# Substitutions in a minibinder against Hcp

The target was the type VI secretion system tube protein Hcp, from Enterobacterales.

Target sequence: MSYPGYLWLTDENGSPIIGGCLVAGREGAIELREVVHDMFIPSDGHTGRLTSTRVHTPFIFQKEFDRTTPILCRALCHNLILKSATLKMYRITESGLEKEYFNILLENVKITRITPTLYPSTQTGTHMETVYLHYESITWKHCEGNIICKDSWNNRAIA

Starting binder sequence: GSDDAADREEIEKLMEELESLQQKMEDNEDDPKMRKKYMLKFFAVMMKLFAIASKYDKYSGEFAEIAEAFKEMAKEFDDDDDDFDDDDDDHH

This is the structural model for those sequences.
């Protein structure tokens, strides 16, 4: 059984956007059902040659509807720049306890799209929204060993 | 039930309208009046989506609260209209 990720958002003033998670130690997070993030190096579809450096794409996640839904829609509609979005991922250790093993920090984040998916009452219906984040910078951290990598959408960090 | 098919079709129509409204807000980023118009429509469509969904979901109370939140946001946004566009002028 895979565990969903947990997301902490802070608004344009740095104040937390309080999600619906009730898990002890993770209260107020937004519980994520799916995360998709892609980075690639473009190539010419005709020749196959690489045409640029790496390209960032939106950080995409799915969540159930909750108290944050109207808050995120307001942020989208007002073009707000959120201070941060922190994704934390947990795994079950050999002791059977859950431990954070990986996190992703996004900074200066803009919600660029929200796509709700709603179905009339079935026990198996998906009642979710897909949220798309643009970010200025991204930091990946593998917690064991403290392995950290940081990158920027605008590629200033390459210099 | 038999109403699920009609509601599913309406929900799909409303979700398509939301995507269109998001595009229109992006296309009118530099026009505050038009952007506000589409934002208000966006909130109204969201309210309708959650009102319909609340009839069928085991979390129906939560979806009704979300619909109410969109209604309140649309109401707040209208009340905060303090631009000086002269809409007292109905000479047209």

All structures and binding effects described here were computed rather than measured.

## Step 1: Methionine in place of Arg35

Methionine in place of Arg35, in the binder's second helix, was computed to be unfavorable relative to the starting design. Arginine had hydrogen-bonded to the target's Asn79 and to the backbone of its Cys77, whereas methionine only grazed Cys77. Its side chain cannot donate hydrogen bonds, which probably made it a poor partner for these polar groups. The starting sequence remained the working design.

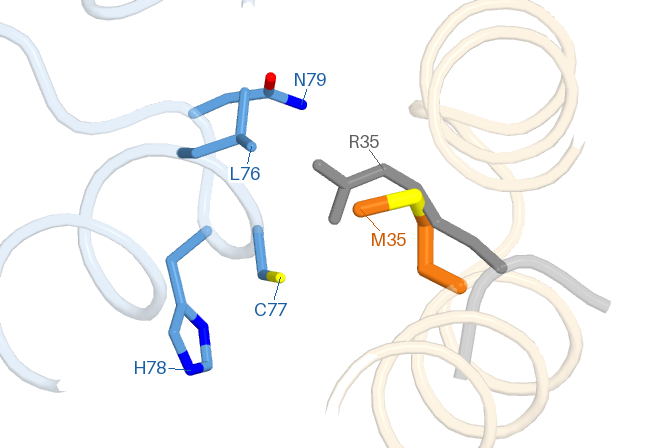
Methionine (new side chain, orange) in place of binder Arg35 (old side chain, gray), with target Leu76, Cys77, His78 and Asn79 in blue. In every panel, a dashed line is a polar contact in that particular model; the text follows the consensus of the predictions, so the two can differ.

## Step 2: Valine in place of Ile66

With valine in place of Ile66 in the third helix, the binder ranked lower than the working design. Isoleucine had rested against target Asp66, while the shorter valine met Pro70 instead. Binder Phe70 also lost contact with target Thr69, although binder Gln22 gained one with target Arg113. Removing a carbon may have loosened the local packing, and Ile66 was kept.

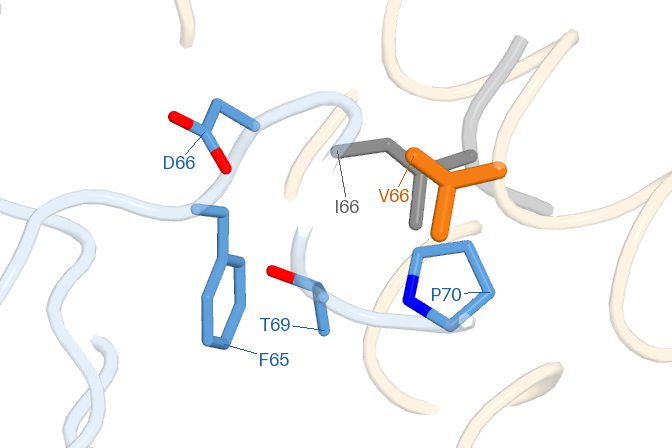
Valine in place of binder Ile66, near target Phe65, Asp66, Thr69 and Pro70.

## Step 3: Tyrosine in place of Phe50

Tyrosine in place of Phe50, in the binder's second helix, was predicted to diminish binding. Either ring lay against target Phe65 and Thr69, but the surroundings shifted. Binder Met15, Phe63 and Phe70 lost their respective contacts with target Thr117, His127 and Thr69, while binder Ala53 reached His127 and Ile66 reached Pro70. The added hydroxyl may have been hard to accommodate in this largely nonpolar spot. Phe50 stayed.

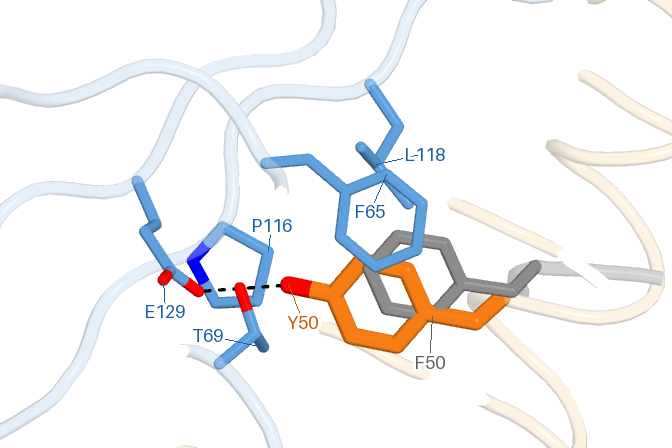
Tyrosine in place of binder Phe50, with target Phe65, Thr69, Pro116, Leu118 and Glu129.

## Step 4: Tyrosine in place of Glu29

Tyrosine in place of Glu29, in a binder loop, scored about level with the working design. Glutamate had only skimmed target Asn79 and Lys110. The ring settled against Asn79, and binder Gln22 picked up target Arg113, but the added packing brought no computed advantage. The substitution was not adopted.

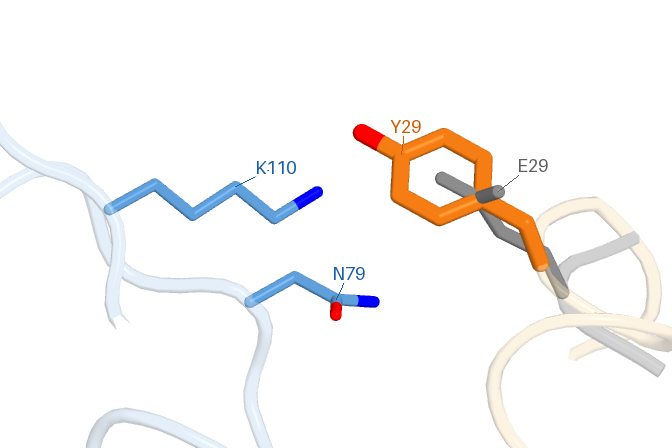
Tyrosine in place of binder Glu29, beside target Asn79 and Lys110.

## Step 5: Phenylalanine in place of Arg35

Phenylalanine in place of Arg35, in the binder's second helix, scored far below the working design. The ring lay against target Cys77 and Asn79 but supplied none of arginine's hydrogen bonds to them. Together with the methionine result, this suggested that nonpolar contact could not replace a charged hydrogen-bond donor here. The contacts did not explain why this penalty was larger. Arg35 was retained.

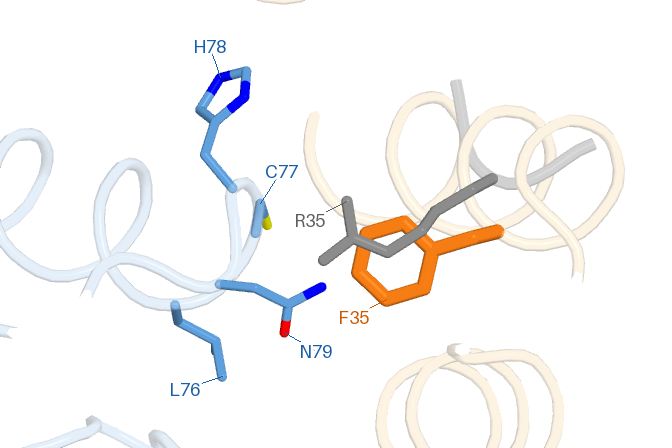
Phenylalanine in place of binder Arg35, with target Leu76, Cys77, His78 and Asn79.

## Step 6: Valine in place of Phe42

Valine in place of Phe42, in the binder's second helix, was predicted to boost binding. Phenylalanine had covered target Cys73 and Cys77, and valine kept only Cys77. However, binder Phe43 and Met46 now reached Cys73, and binder Ala53 met target Leu118, while binder Met15 lost target Thr117. Removing the bulky ring plausibly let the rest of the helix sit closer to Hcp. Val42 entered the working design.

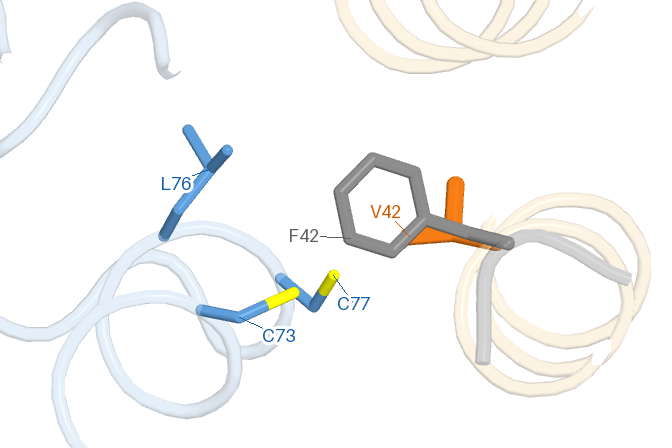
Valine in place of binder Phe42, with target Cys73, Leu76 and Cys77.

## Step 7: Histidine in place of Gln22

The binder with histidine in place of Gln22, in the first helix, was far inferior to the working design by the score. Histidine preserved the hydrogen bond to the backbone of target Ile114 and added contact with Leu76. Elsewhere, binder Met46 parted from target Cys73, and binder Tyr56 from target Ser121. The rigid ring may have made its hydrogen bond at the expense of the wider fit. Gln22 was kept.

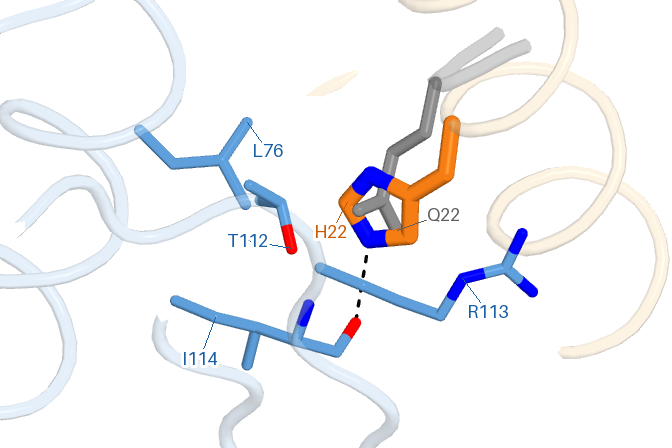
Histidine in place of binder Gln22, near target Leu76, Thr112, Arg113 and Ile114.

## Step 8: Tryptophan in place of Met73

Tryptophan in place of Met73, in the binder's third helix, was computed to be strongly unfavorable. Methionine had fitted against target Pro70 and Arg74. The variant could not be placed reliably on Hcp, so its contacts were unknown. A large, rigid indole may not have fitted where a flexible chain had, and the working design kept methionine.

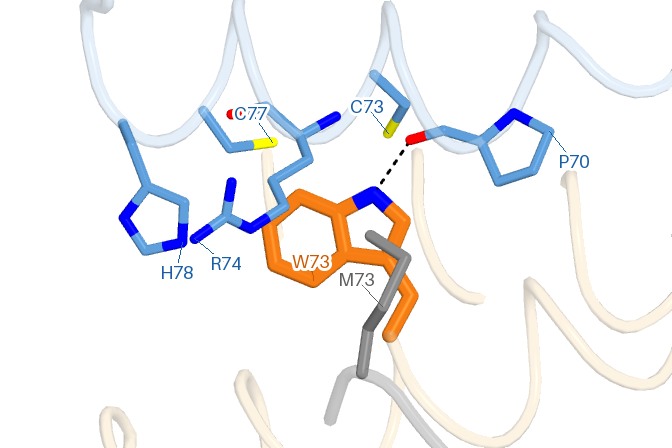
Tryptophan in place of binder Met73, with target Pro70, Cys73, Arg74, Cys77 and His78.

## Step 9: Isoleucine in place of Val42

Isoleucine in place of Val42, in the binder's second helix, left predicted binding essentially unchanged. Each side chain touched target Cys77, and no other contacts changed. The position appeared to accept either branched aliphatic residue more readily than the original aromatic ring. Valine stayed in the working design.

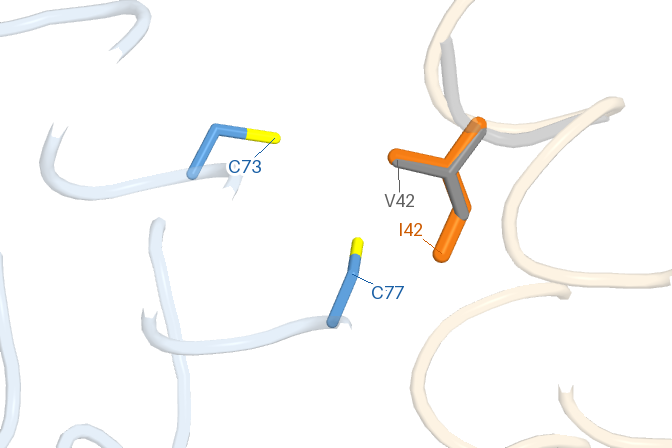
Isoleucine in place of binder Val42, beside target Cys73 and Cys77.

## Step 10: Lysine in place of Phe63

With lysine in place of Phe63 in the third helix, the binder ranked far lower than the working design. Phenylalanine had nestled against the rings of target Phe65 and His127, whereas the variant gave no trustworthy arrangement of the complex. Losing aromatic packing and bringing a charge into that patch could both have contributed. Phe63 was retained.

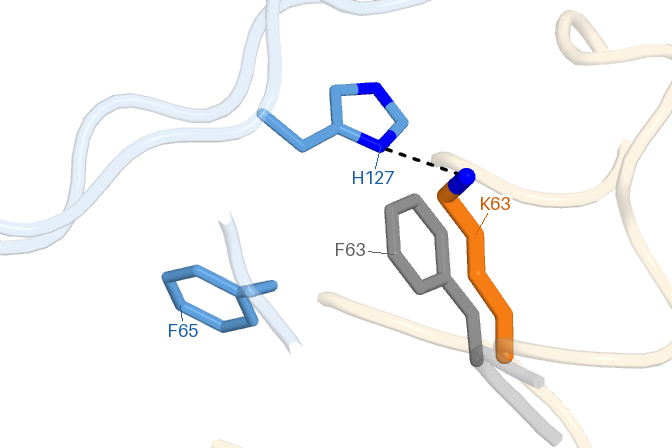
Lysine in place of binder Phe63, with target Phe65 and His127.

## Step 11: Asparagine in place of Phe77

Asparagine in place of Phe77, in the binder's third helix, scored above the working design. Phenylalanine had leaned on target His78, which asparagine scarcely reached. Meanwhile Asp57, in a binder loop, gained a hydrogen bond to target His127. As at position 42, giving up a bulky local contact may have allowed a better fit elsewhere. Asn77 joined Val42 in the working design.

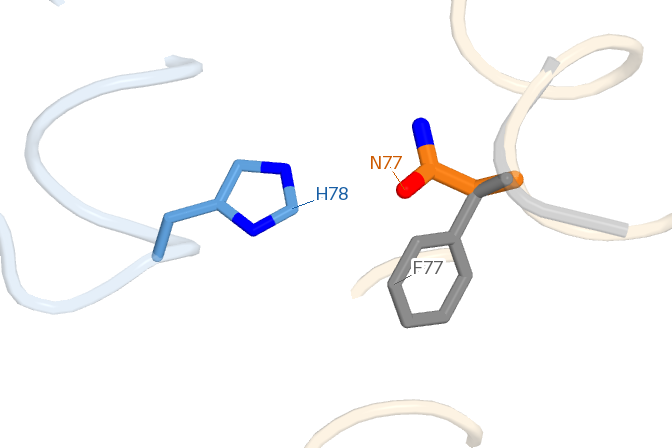
Asparagine in place of binder Phe77, beside target His78.

## Step 12: Lysine in place of Met34

Lysine in place of Met34, in the binder's second helix, was computed to be roughly neutral. Neither residue made lasting contact with Hcp. The salt bridge between binder Glu19 and target Arg113 disappeared without an evident penalty, suggesting that it contributed little. The working design was unchanged.

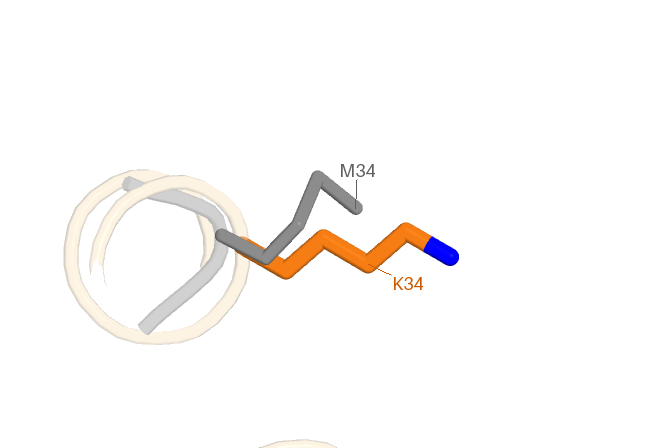
Lysine in place of binder Met34, with no target residue near enough to be drawn.

## Step 13: Leucine in place of Glu62

The binder with leucine in place of Glu62, in the third helix, ranked about equal to the working design. Glutamate had only brushed target Phe65 and Asp66, while leucine rested on Asp66. Binder Arg35 recovered a hydrogen bond to target Asn79 that had lapsed, and binder Ile66 traded target Phe65 and Asp66 for Thr69. These gains and losses may have cancelled. Glu62 was kept.

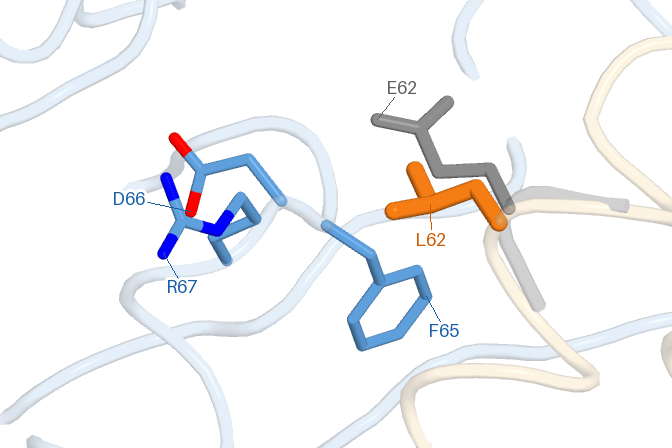
Leucine in place of binder Glu62, near target Phe65, Asp66 and Arg67.

## Step 14: Tyrosine in place of Ala53

Tyrosine in place of Ala53, in the binder's second helix, was predicted to diminish binding sharply. Alanine's methyl group had sat against target Leu118, and no dependable binding geometry emerged with tyrosine. Where so short a side chain already reached the target, there was probably no room for a ring. Alanine stayed.

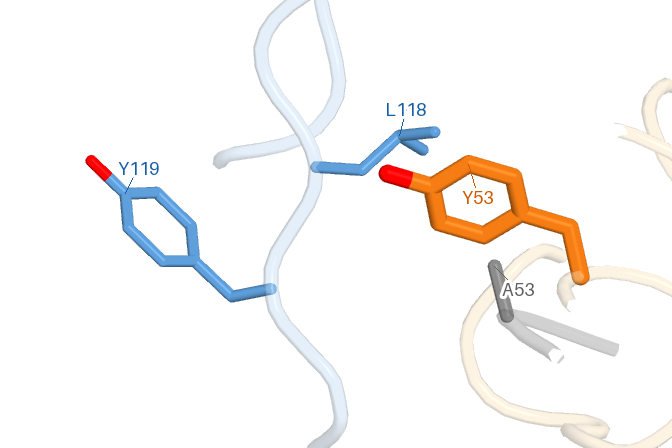
Tyrosine in place of binder Ala53, with the variant overlaid on the earlier design's pose beside target Leu118 and Tyr119.

## Step 15: Arginine in place of Glu19

Arginine in place of Glu19, in the binder's first helix, was comparable to the working design by the score. The salt bridge with target Arg113 gave way to neighboring positive charges, and binder Ile66 gained contact with target Pro70. Tolerance of this reversal again suggested that the bridge mattered little, perhaps because water screened the charges. The substitution was not carried forward.

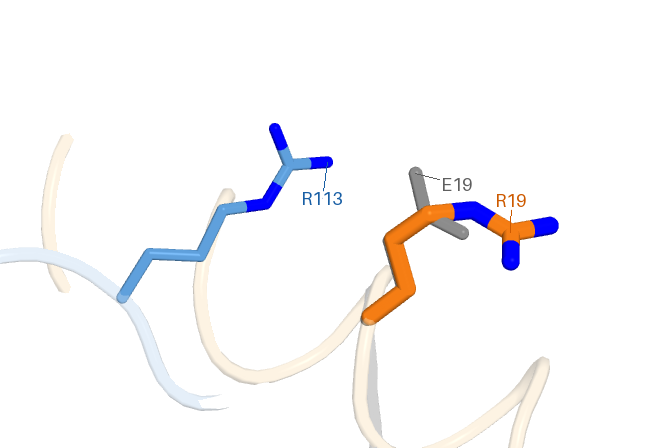
Arginine in place of binder Glu19, beside target Arg113.

## Step 16: Lysine in place of Leu49

Lysine in place of Leu49, in the binder's second helix, was computed to be highly unfavorable. Leucine had made a hydrophobic contact with target Leu118, but the variant's position on Hcp was too uncertain to interpret. The cost of stripping water from a charged amine beside a nonpolar side chain offered a likely reason. Leu49 was retained.

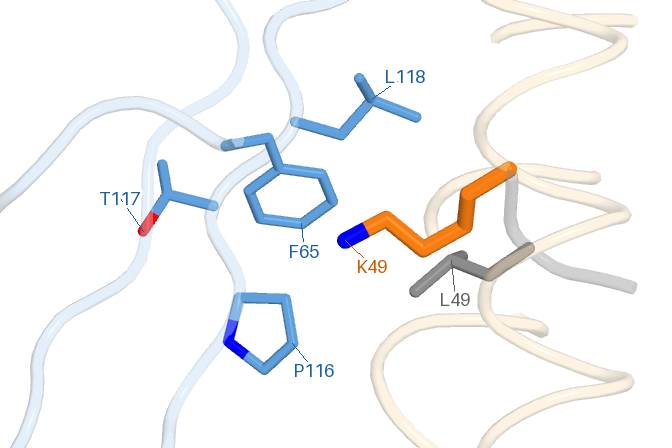
Lysine in place of binder Leu49, with target Phe65, Pro116, Thr117 and Leu118.

## Step 17: Glutamine in place of Met39

With glutamine in place of Met39 in the second helix, the binder scored far below the working design. Methionine had spanned target Cys77 and His78, while glutamine held only Cys77. Binder Asp57 lost its hydrogen bond to target His127, and binder Ile66 exchanged target Phe65 for Pro70. Since the side chains are similar in length, the amide's polarity was the likelier cause. Met39 was kept.

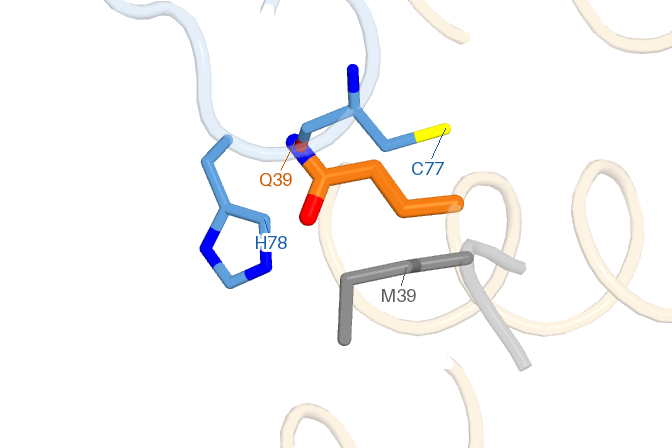
Glutamine in place of binder Met39, beside target Cys77 and His78.

## The final design

The best design carried valine in place of Phe42 and asparagine in place of Phe77. It ranked far higher than the starting design, and its interface was predicted with confidence.

Final binder sequence: GSDDAADREEIEKLMEELESLQQKMEDNEDDPKMRKKYMLKVFAVMMKLFAIASKYDKYSGEFAEIAEAFKEMAKENDDDDDDFDDDDDDHH

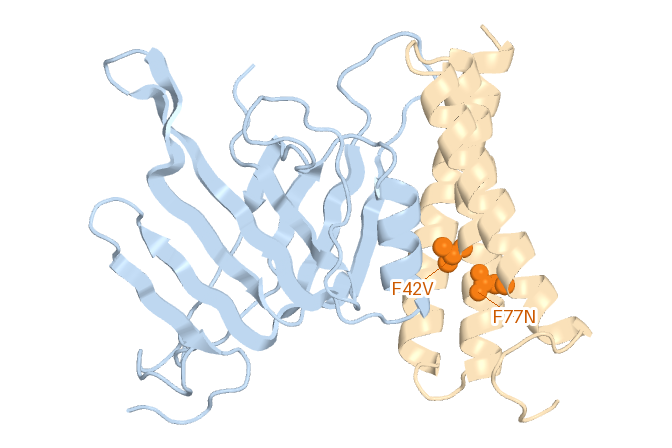
The whole final complex, with Hcp in pale blue, the binder in pale orange and the substituted side chains, Val42 and Asn77, as orange spheres.

## What Hcp wanted from a binder

The predictions favored a mostly nonpolar face with closely fitted side chains. Binder Met39, Val42, Phe43, Met46, Phe70 and Met73 covered the target helix from Thr69 to His78. Flexible methionine was preferred at 39 and 73, valine or isoleucine at 42, and asparagine over phenylalanine at 77. Around target Phe65, the preferred binder residues were phenylalanine at 50 and 63 and isoleucine at 66. Target Leu118 was suited by hydrophobic leucine at 49 and small alanine at 53.

Among polar residues, the predictions favored binder Gln22 and Arg35, which hydrogen-bonded to the target backbone at Ile114 and Cys77. Binder positions 19, 29, 34 and 62 tolerated the substitutions tried, although Glu29 engaged target Asn79 and Lys110 in the final model and was not retested there.

The computed results argued against added ring bulk at binder positions 22, 53 and 73, lysine at 49 and 63, extra polarity at 39 and 50, a shorter side chain at 66, and nonpolar replacements at 35. More contact at a single position was no guarantee of a better prediction: both retained substitutions gave up local packing while contacts formed elsewhere.